# Substitutions in a nanobody modelled against putative PemK

The target was putative PemK from Actinomycetes, or possibly one domain of it.

Target sequence: MIRGAVYRVDLGEARRGHEQRSRRYGLVLSPTDMAWSVATIVPTSTRAQPAVFRPEIELGGVPTRFLVDQLRSIDVRFLHGEPAYFLHREEFEEVEVAVSRYLGL

Starting nanobody, numbered sequentially along the chain: QVQLVESGGGLVQTGDSLRLSCAASGRIDDNYILGWFRQAPGKERELVAAIVIYYNATYYADFAKGRFTISRDNAKNMLYLRMSSLKPEDTAVYYCAAQSGRLTPSRPENYDYWGQGTQVTVSS

The two are predicted to dock like this:
């Protein structure tokens, strides 16, 4: 898993309750050089409500919000395929600032 | 505007090593992805290896893992592919490529700039 890369995330629990299994993406924040079974991600959404802690970045021409308030750790087996996107330096720095502010760091 | 020129191809024997070079001209900043692709006759162009510059992250096709190494020399604006344990199925035209779109490294359609290619032929 590559820090700064956006992966497709398959969240099996999305079929619990009334949610249908949906295709979501997640930005990896955990270190690239770690050989762990867990990655820390920021989920994305094109439909989530705006907030100061939800940077909006275009991914493939589509405005996408990075849901810092939903930061979570997942098993790397739920990150599917190759990276779909890599944030540019300025975009990744914007997300890092949002995470730092949200967590009080 | 980016221009790419490959060199270092040639005829080699099974088991040999070879280093391909790609000289880039123009400005390549750290938001670029640089890659090596290859195309054998009658086949589609396929990724060999890529570097995502800002993250200093490397990608390899399954056939390249353990045999090929991609590297970059920032000062010389050079991209390299060191190939070892070469096999006849590695015979192809090898292309250097660059993209600024930060998209999936393995998809040729994501790359904006291409070199003219260098032939590698591996005899048995």

All structures and binding effects reported here were computed, and none was measured.

## Trial 1: Y55K and T104K

Y55K with T104K amounted to a large downgrade in predicted binding. In the parent sequence, binder Tyr55 in CDR2 lay against target Arg3, Gly4, Phe86, Leu87 and Phe92 and hydrogen-bonded to the Leu87 backbone. Binder Thr104 in CDR3 touched target Glu82 and hydrogen-bonded to the Pro83 backbone. The variant could not be placed reliably on the target, and the effects of the two lysines could not be separated.

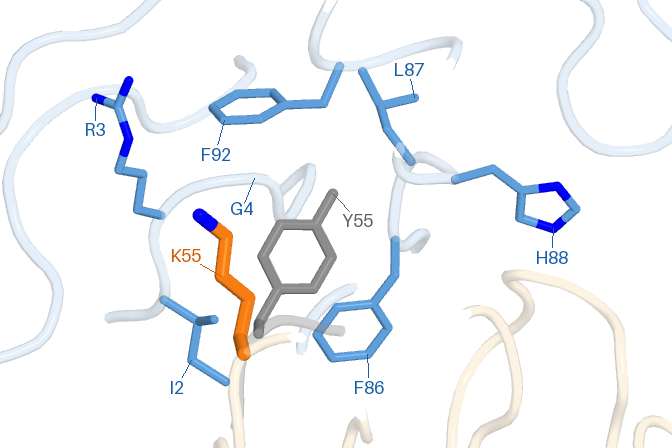
Y55K near target Arg3, Phe86, Leu87 and Phe92, with the old side chain gray, the new one orange and target residues blue. Each close-up shows one of several predicted models, with close polar atoms joined by dashes; the text goes by what most predictions agree on, which may be fewer bonds.

## Trial 2: Y54R, Y55G and L103I

Next to the parent sequence, the Y54R/Y55G/L103I variant was predicted to bind far worse. Binder Tyr54 had rested on target Arg89, and binder Leu103 on target Tyr85. No dependable complex emerged. Removing both neighbouring CDR2 rings probably cost much of the packing, although no single substitution could be blamed.

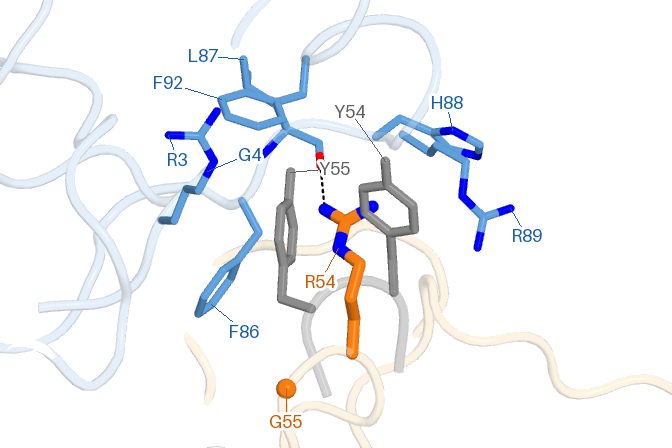
Y55G and Y54R near target Phe86, Leu87, Arg89 and Phe92.

## Trial 3: I33T and T104I

Variant I33T/T104I was classed as affinity-lowering in the prediction. Binder Ile33 in CDR1 had packed against target Phe86, whereas the smaller, polar threonine made no lasting contact. Binder Ile104 touched target Glu82 and Ala84 but lacked the hydrogen bond to the Pro83 backbone. These losses apparently outweighed a new hydrogen bond from binder Asn31 to target Glu90 and new packing of binder Arg102 against target Glu91.

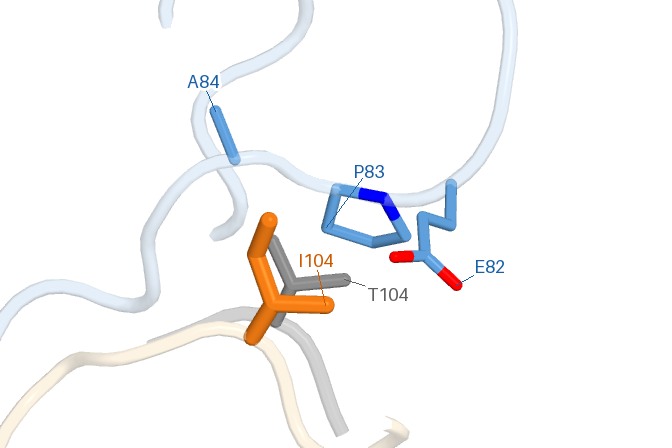
T104I beside target Glu82, Pro83 and Ala84.

## Trial 4: Y55K

Y55K alone was a downgrade in modelled binding. Binder Lys55 hydrogen-bonded to the backbone of target Arg3 but reproduced neither the tyrosine's broad packing nor its bond to Leu87. Binder Tyr59 gained contact with target Phe86, without making up the deficit. A flexible, charged chain seemed a poor substitute for a ring on this largely nonpolar patch. The milder loss than in trial 1 suggested that T104K had added to the damage there.

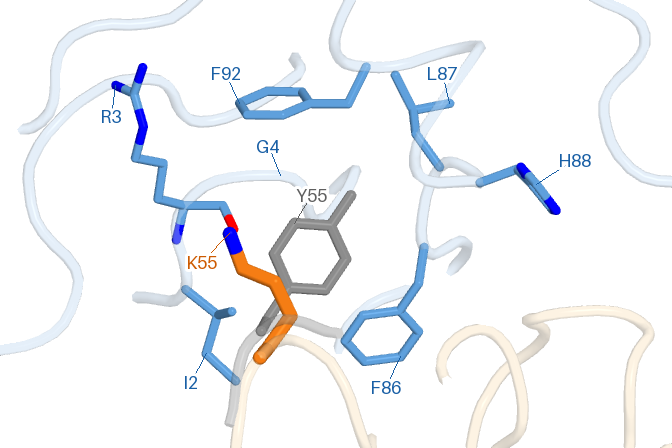
Y55K with target Arg3, Gly4, Phe86, Leu87 and Phe92.

## Trial 5: D30E, I33P and S106I

Compared with the parent sequence, the D30E/I33P/S106I variant was expected to bind much more weakly. Binder Asp30 had formed a salt bridge with target Arg89, binder Ile33 had touched target Phe86, and binder Ser106 had hydrogen-bonded to target Glu82. The variant's position on the target was uncertain. Glutamate kept the charge, but proline may have distorted the backbone, and isoleucine had no hydroxyl to offer Glu82.

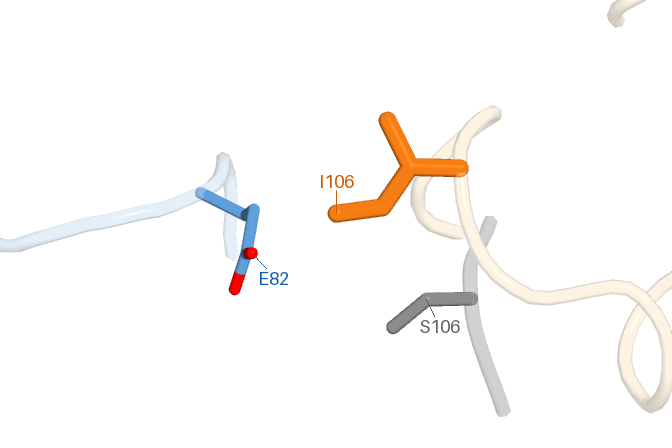
S106I next to target Glu82.

## Trial 6: Y54F

Variant Y54F was predicted to be affinity-enhancing and became the parent sequence. Binder Phe54 packed against target Arg89 as the tyrosine had, so the hydroxyl appeared dispensable. Aromatic rings generally suit the flat, positively charged end of arginine. Nearby, binder Tyr55 gained a hydrogen bond to the target Gly4 backbone, and binder Tyr59 reached target Phe86. The benefit may have come from this resettling of CDR2.

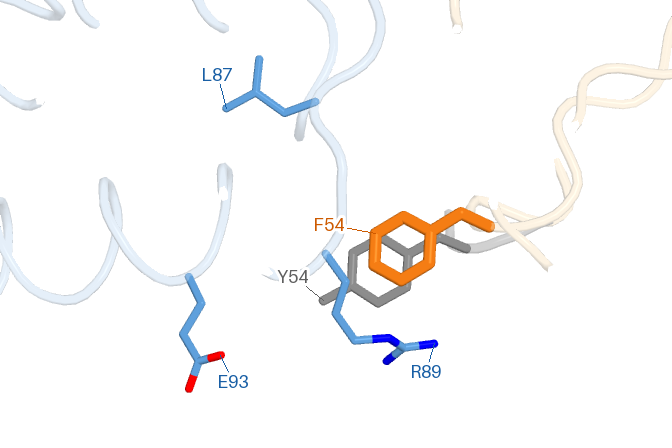
Y54F near target Leu87, Arg89 and Glu93.

## Trial 7: T104R and P105L

T104R with P105L represented a step down in computed binding. Binder Arg104 touched target Glu82 and Ala84 and hydrogen-bonded to their backbones, but formed no salt bridge and lost the threonine's bond to Pro83. Binder Leu105 kept the proline's contact with target Phe86 and added a backbone hydrogen bond to Glu82. Elsewhere, binder Asn31 lost a hydrogen bond to target His88, and binder Tyr59 left target Pro83 and Phe86. The local gains may have come at the expense of the wider fit.

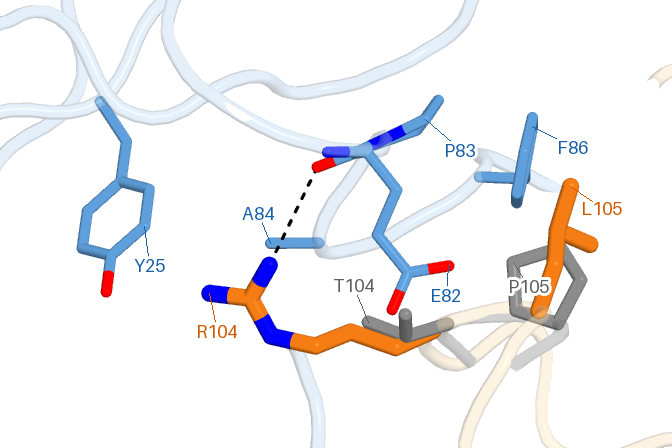
T104R and P105L near target Glu82, Pro83, Ala84 and Phe86.

## Trial 8: F54P, R102I and L103F

Relative to the parent sequence, the F54P/R102I/L103F variant bound far worse in the model. Binder Arg102 had contacted target Tyr85, Phe86 and His88, paired its backbone with that of Phe86 and formed a salt bridge with Glu91. The substitutions also removed the binder's ring from target Arg89 and enlarged the residue facing target Tyr85. No trustworthy binding mode was found, leaving the cause unresolved.

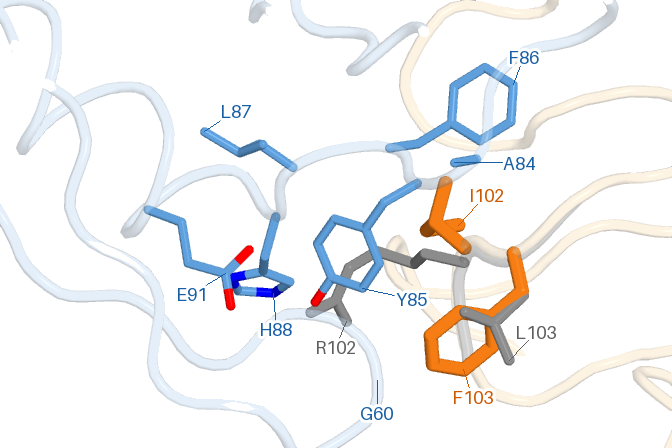
R102I and L103F near target Tyr85, Phe86, His88 and Glu91, with the variant laid onto the parent's pose.

## Trial 9: A57D

Variant A57D was classed as strongly affinity-lowering in the prediction. The methyl group of binder Ala57 in CDR2 had sat against target Ile2, and with aspartate the complex could not be modelled with confidence. Pressing a larger, charged group against a hydrocarbon side chain probably stripped it of water without supplying a partner.

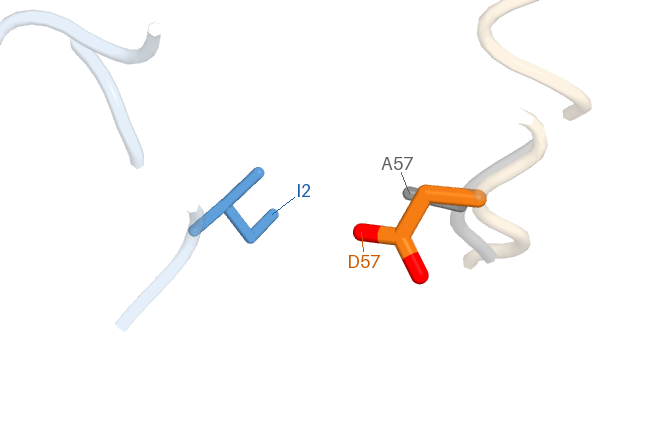
A57D beside target Ile2.

## Trial 10: Y55S and R102A

Y55S with R102A was a major downgrade in predicted binding. In this parent sequence, binder Tyr55 packed against target Ile2, Gly4 and Phe86, while the binder Arg102 side chain reached target Tyr85, Phe86, His88 and Glu91. The variant had no well-defined placement. Shortening both residues presumably left too little surface around Phe86.

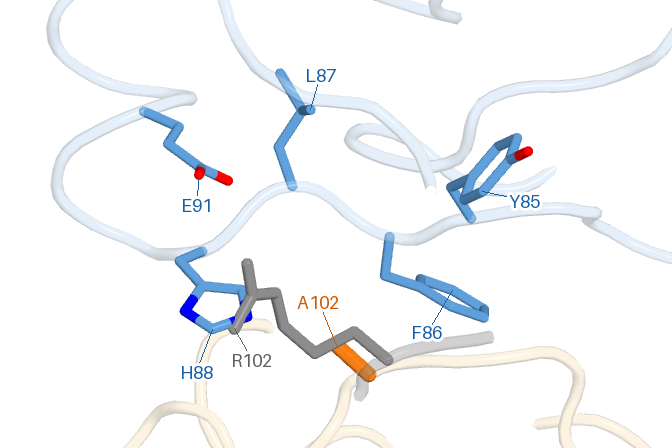
R102A near target Tyr85, Phe86, His88 and Glu91.

## Trial 11: Y59R

Next to the parent sequence, the Y59R variant was predicted to bind about equally well, and it was not carried forward. Binder Tyr59 in CDR2 had packed against target Ile2, Pro83 and Phe86, whereas arginine only grazed Ile2 and Pro83. Binder Asp30 and Phe54 both gained contact with target His88, which may have offset the loss. The ring at position 59 thus appeared less important than that at 55.

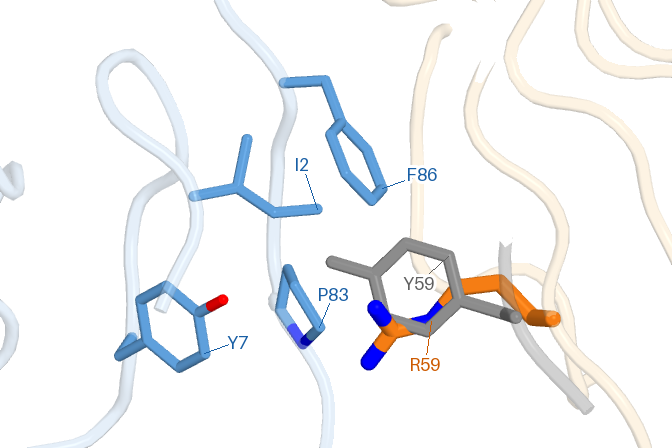
Y59R near target Ile2, Pro83 and Phe86.

## Trial 12: F54S, Y55N and G101Y

Variant F54S/Y55N/G101Y was computed to be sharply affinity-lowering, and no reliable complex was obtained. Small polar residues replaced the binder rings that had covered target Arg89 and the patch around Gly4 and Phe86. Tyrosine also added bulk in CDR3, where binder Gly101 had only brushed target Tyr85. Lost CDR2 packing was a plausible cause, but crowding could not be excluded.

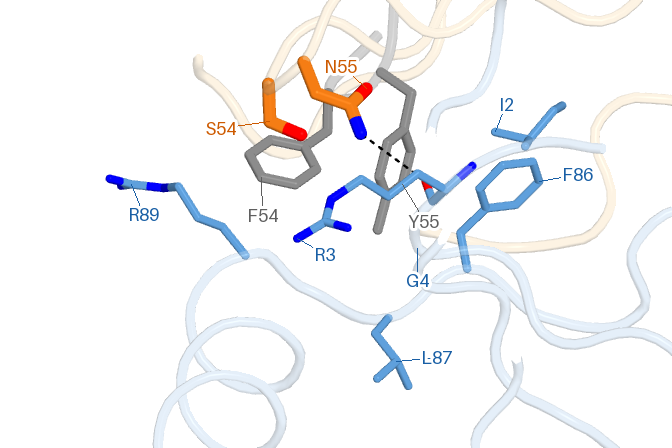
Y55N and F54S near target Gly4, Phe86, Leu87 and Arg89.

## Trial 13: F54Y, R102L and P105L

Together, F54Y, R102L and P105L were an upgrade in predicted binding, and the variant became the parent sequence. Binder Leu102 kept the backbone pairing with target Phe86 and the packing against Phe86 and His88, while giving up the Tyr85 contacts and the Glu91 salt bridge. Binder Leu105 still touched target Phe86, and the restored binder Tyr54 still rested on target Arg89.

Binder Asn31 exchanged its hydrogen bond to target His88 for one to Glu90, and the binder Ser100 backbone bonded to His88. Binder Tyr55 lost its bond to target Gly4, and binder Tyr59 its packing on target Pro83. Nonpolar cover of Phe86 may have mattered more than the salt bridge, although the gain could not be assigned to one substitution.

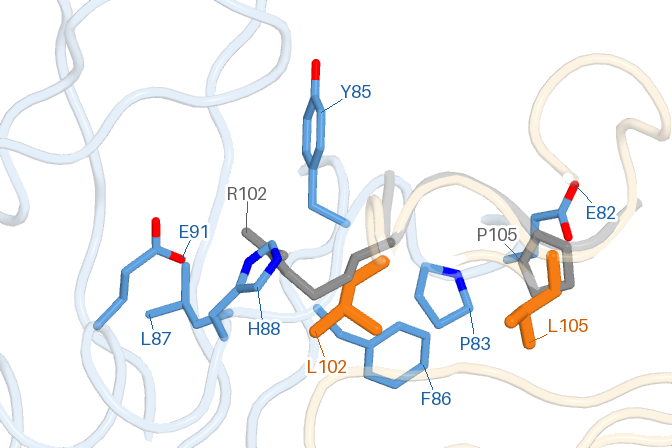
R102L and P105L near target Tyr85, Phe86, His88 and Glu91.

## Trial 14: Y54R

Against the parent sequence, the Y54R variant was expected to bind far worse. Binder Tyr54 had packed against target Arg89, and the arginine variant could not be positioned reliably. The substitution removed a ring and brought like charges together, either of which could explain the loss. With the outcome for phenylalanine, this pointed to a preference for an uncharged aromatic residue.

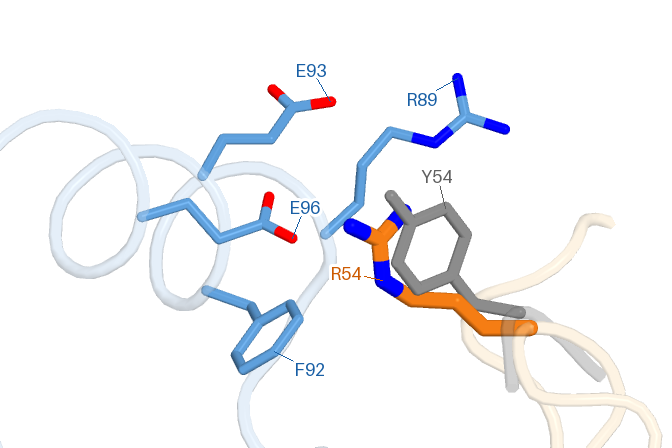
Y54R near target Arg89, Phe92, Glu93 and Glu96.

## Trial 15: T104L and S106P

Variant T104L/S106P was classed as strongly affinity-lowering in the model. In the parent sequence, binder Thr104 touched target Glu82 and hydrogen-bonded to the Ala84 backbone, while binder Ser106 bonded to Glu82 through both backbone and side chain. Leu104 made only glancing contact with target Pro83 and Ala84, and Pro106 held no stable contact. Losing both hydroxyls, along with the backbone NH at 106, probably released this part of CDR3.

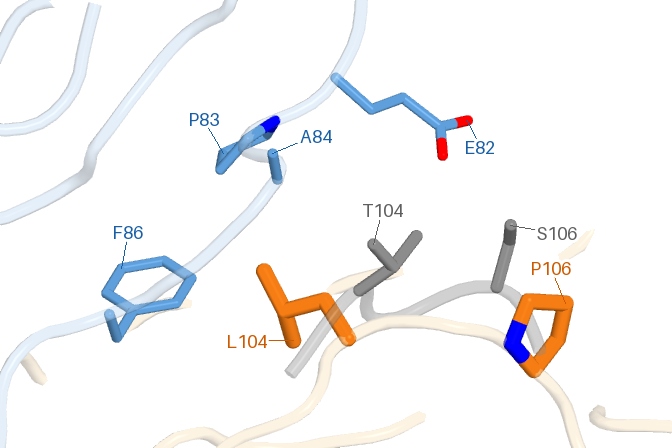
T104L and S106P near target Glu82, Pro83, Ala84 and Phe86.

## Trial 16: Y59R and L105I

Y59R with L105I was an upgrade in computed binding, and both substitutions were carried forward. Binder Tyr59 had only skimmed target Glu82, whereas Arg59 packed against target Ile2 and formed a salt bridge with target Asp33. Binder Ile105 maintained the contact with target Phe86, and binder Ser106 lost its backbone bond to target Glu82. The salt bridge was a plausible source of the gain. However, Y59R had formed none and made little predicted difference in trial 11, so any benefit seemed to depend on the surrounding residues.

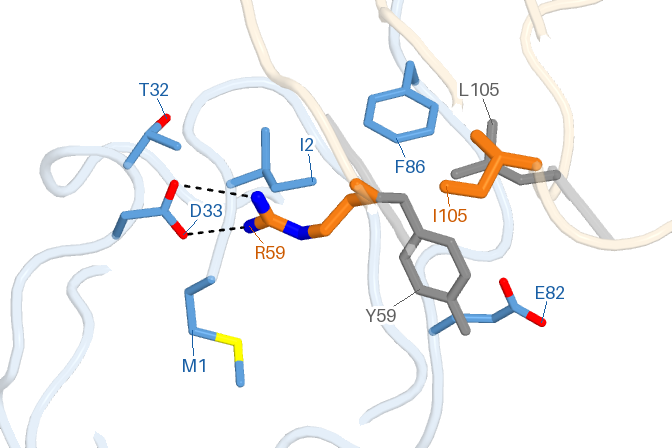
Y59R and L105I near target Ile2, Asp33, Glu82 and Phe86.

## Trial 17: Y55R

Next to the parent sequence, the Y55R variant was predicted to bind far worse. Binder Tyr55 had packed against target Arg3, Gly4, Phe86 and Phe92 and hydrogen-bonded to the Leu87 backbone. With arginine, no convincing complex was found. As with lysine, a positive charge probably suited this patch poorly, particularly beside target Arg3.

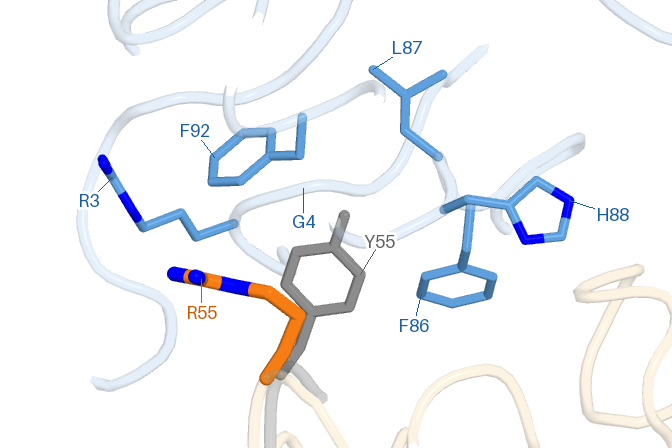
Y55R near target Arg3, Gly4, Phe86, Leu87 and Phe92.

## Final design and preferences of the target

The best design came from trial 16 and differed from the start by Y59R, R102L and P105I. It was predicted to bind far better than the starting nanobody, and its interface was modelled with confidence.

Final sequence: QVQLVESGGGLVQTGDSLRLSCAASGRIDDNYILGWFRQAPGKERELVAAIVIYYNATRYADFAKGRFTISRDNAKNMLYLRMSSLKPEDTAVYYCAAQSGLLTISRPENYDYWGQGTQVTVSS

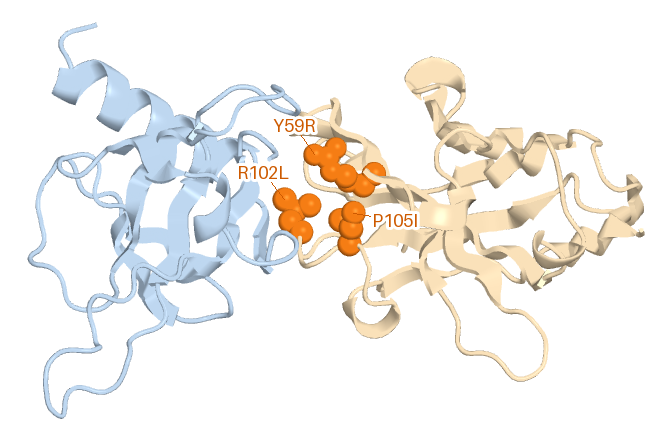
The whole final complex, with the target pale blue, the binder pale orange and the side chains that differ from the start as orange spheres.

The predictions favored nonpolar enclosure of target Phe86, supplied by binder Ile33, Val52, Tyr55, Leu102 and Ile105, with Leu102 also pairing with its backbone. Tyrosine was preferred at binder position 55, where it combined broad packing with a hydrogen bond to target Leu87. Position 54 called for tyrosine or phenylalanine against target Arg89, and position 57 for a small, uncharged residue against target Ile2.

Around this core, the favored designs kept binder Asp30 opposite target Arg89 and small hydroxyl-bearing residues at 104 and 106 beside target Glu82 and Pro83. Binder Arg59 could pair with target Asp33 in a suitable background. These polar preferences were less certain, since they rested mostly on combined substitutions.

The predictions most clearly disfavored a positive charge at binder position 54 or 55 and aspartate at 57. Combinations that removed the CDR2 rings, replaced Ile33 or Thr104, or introduced proline into the contacting residues also fared poorly.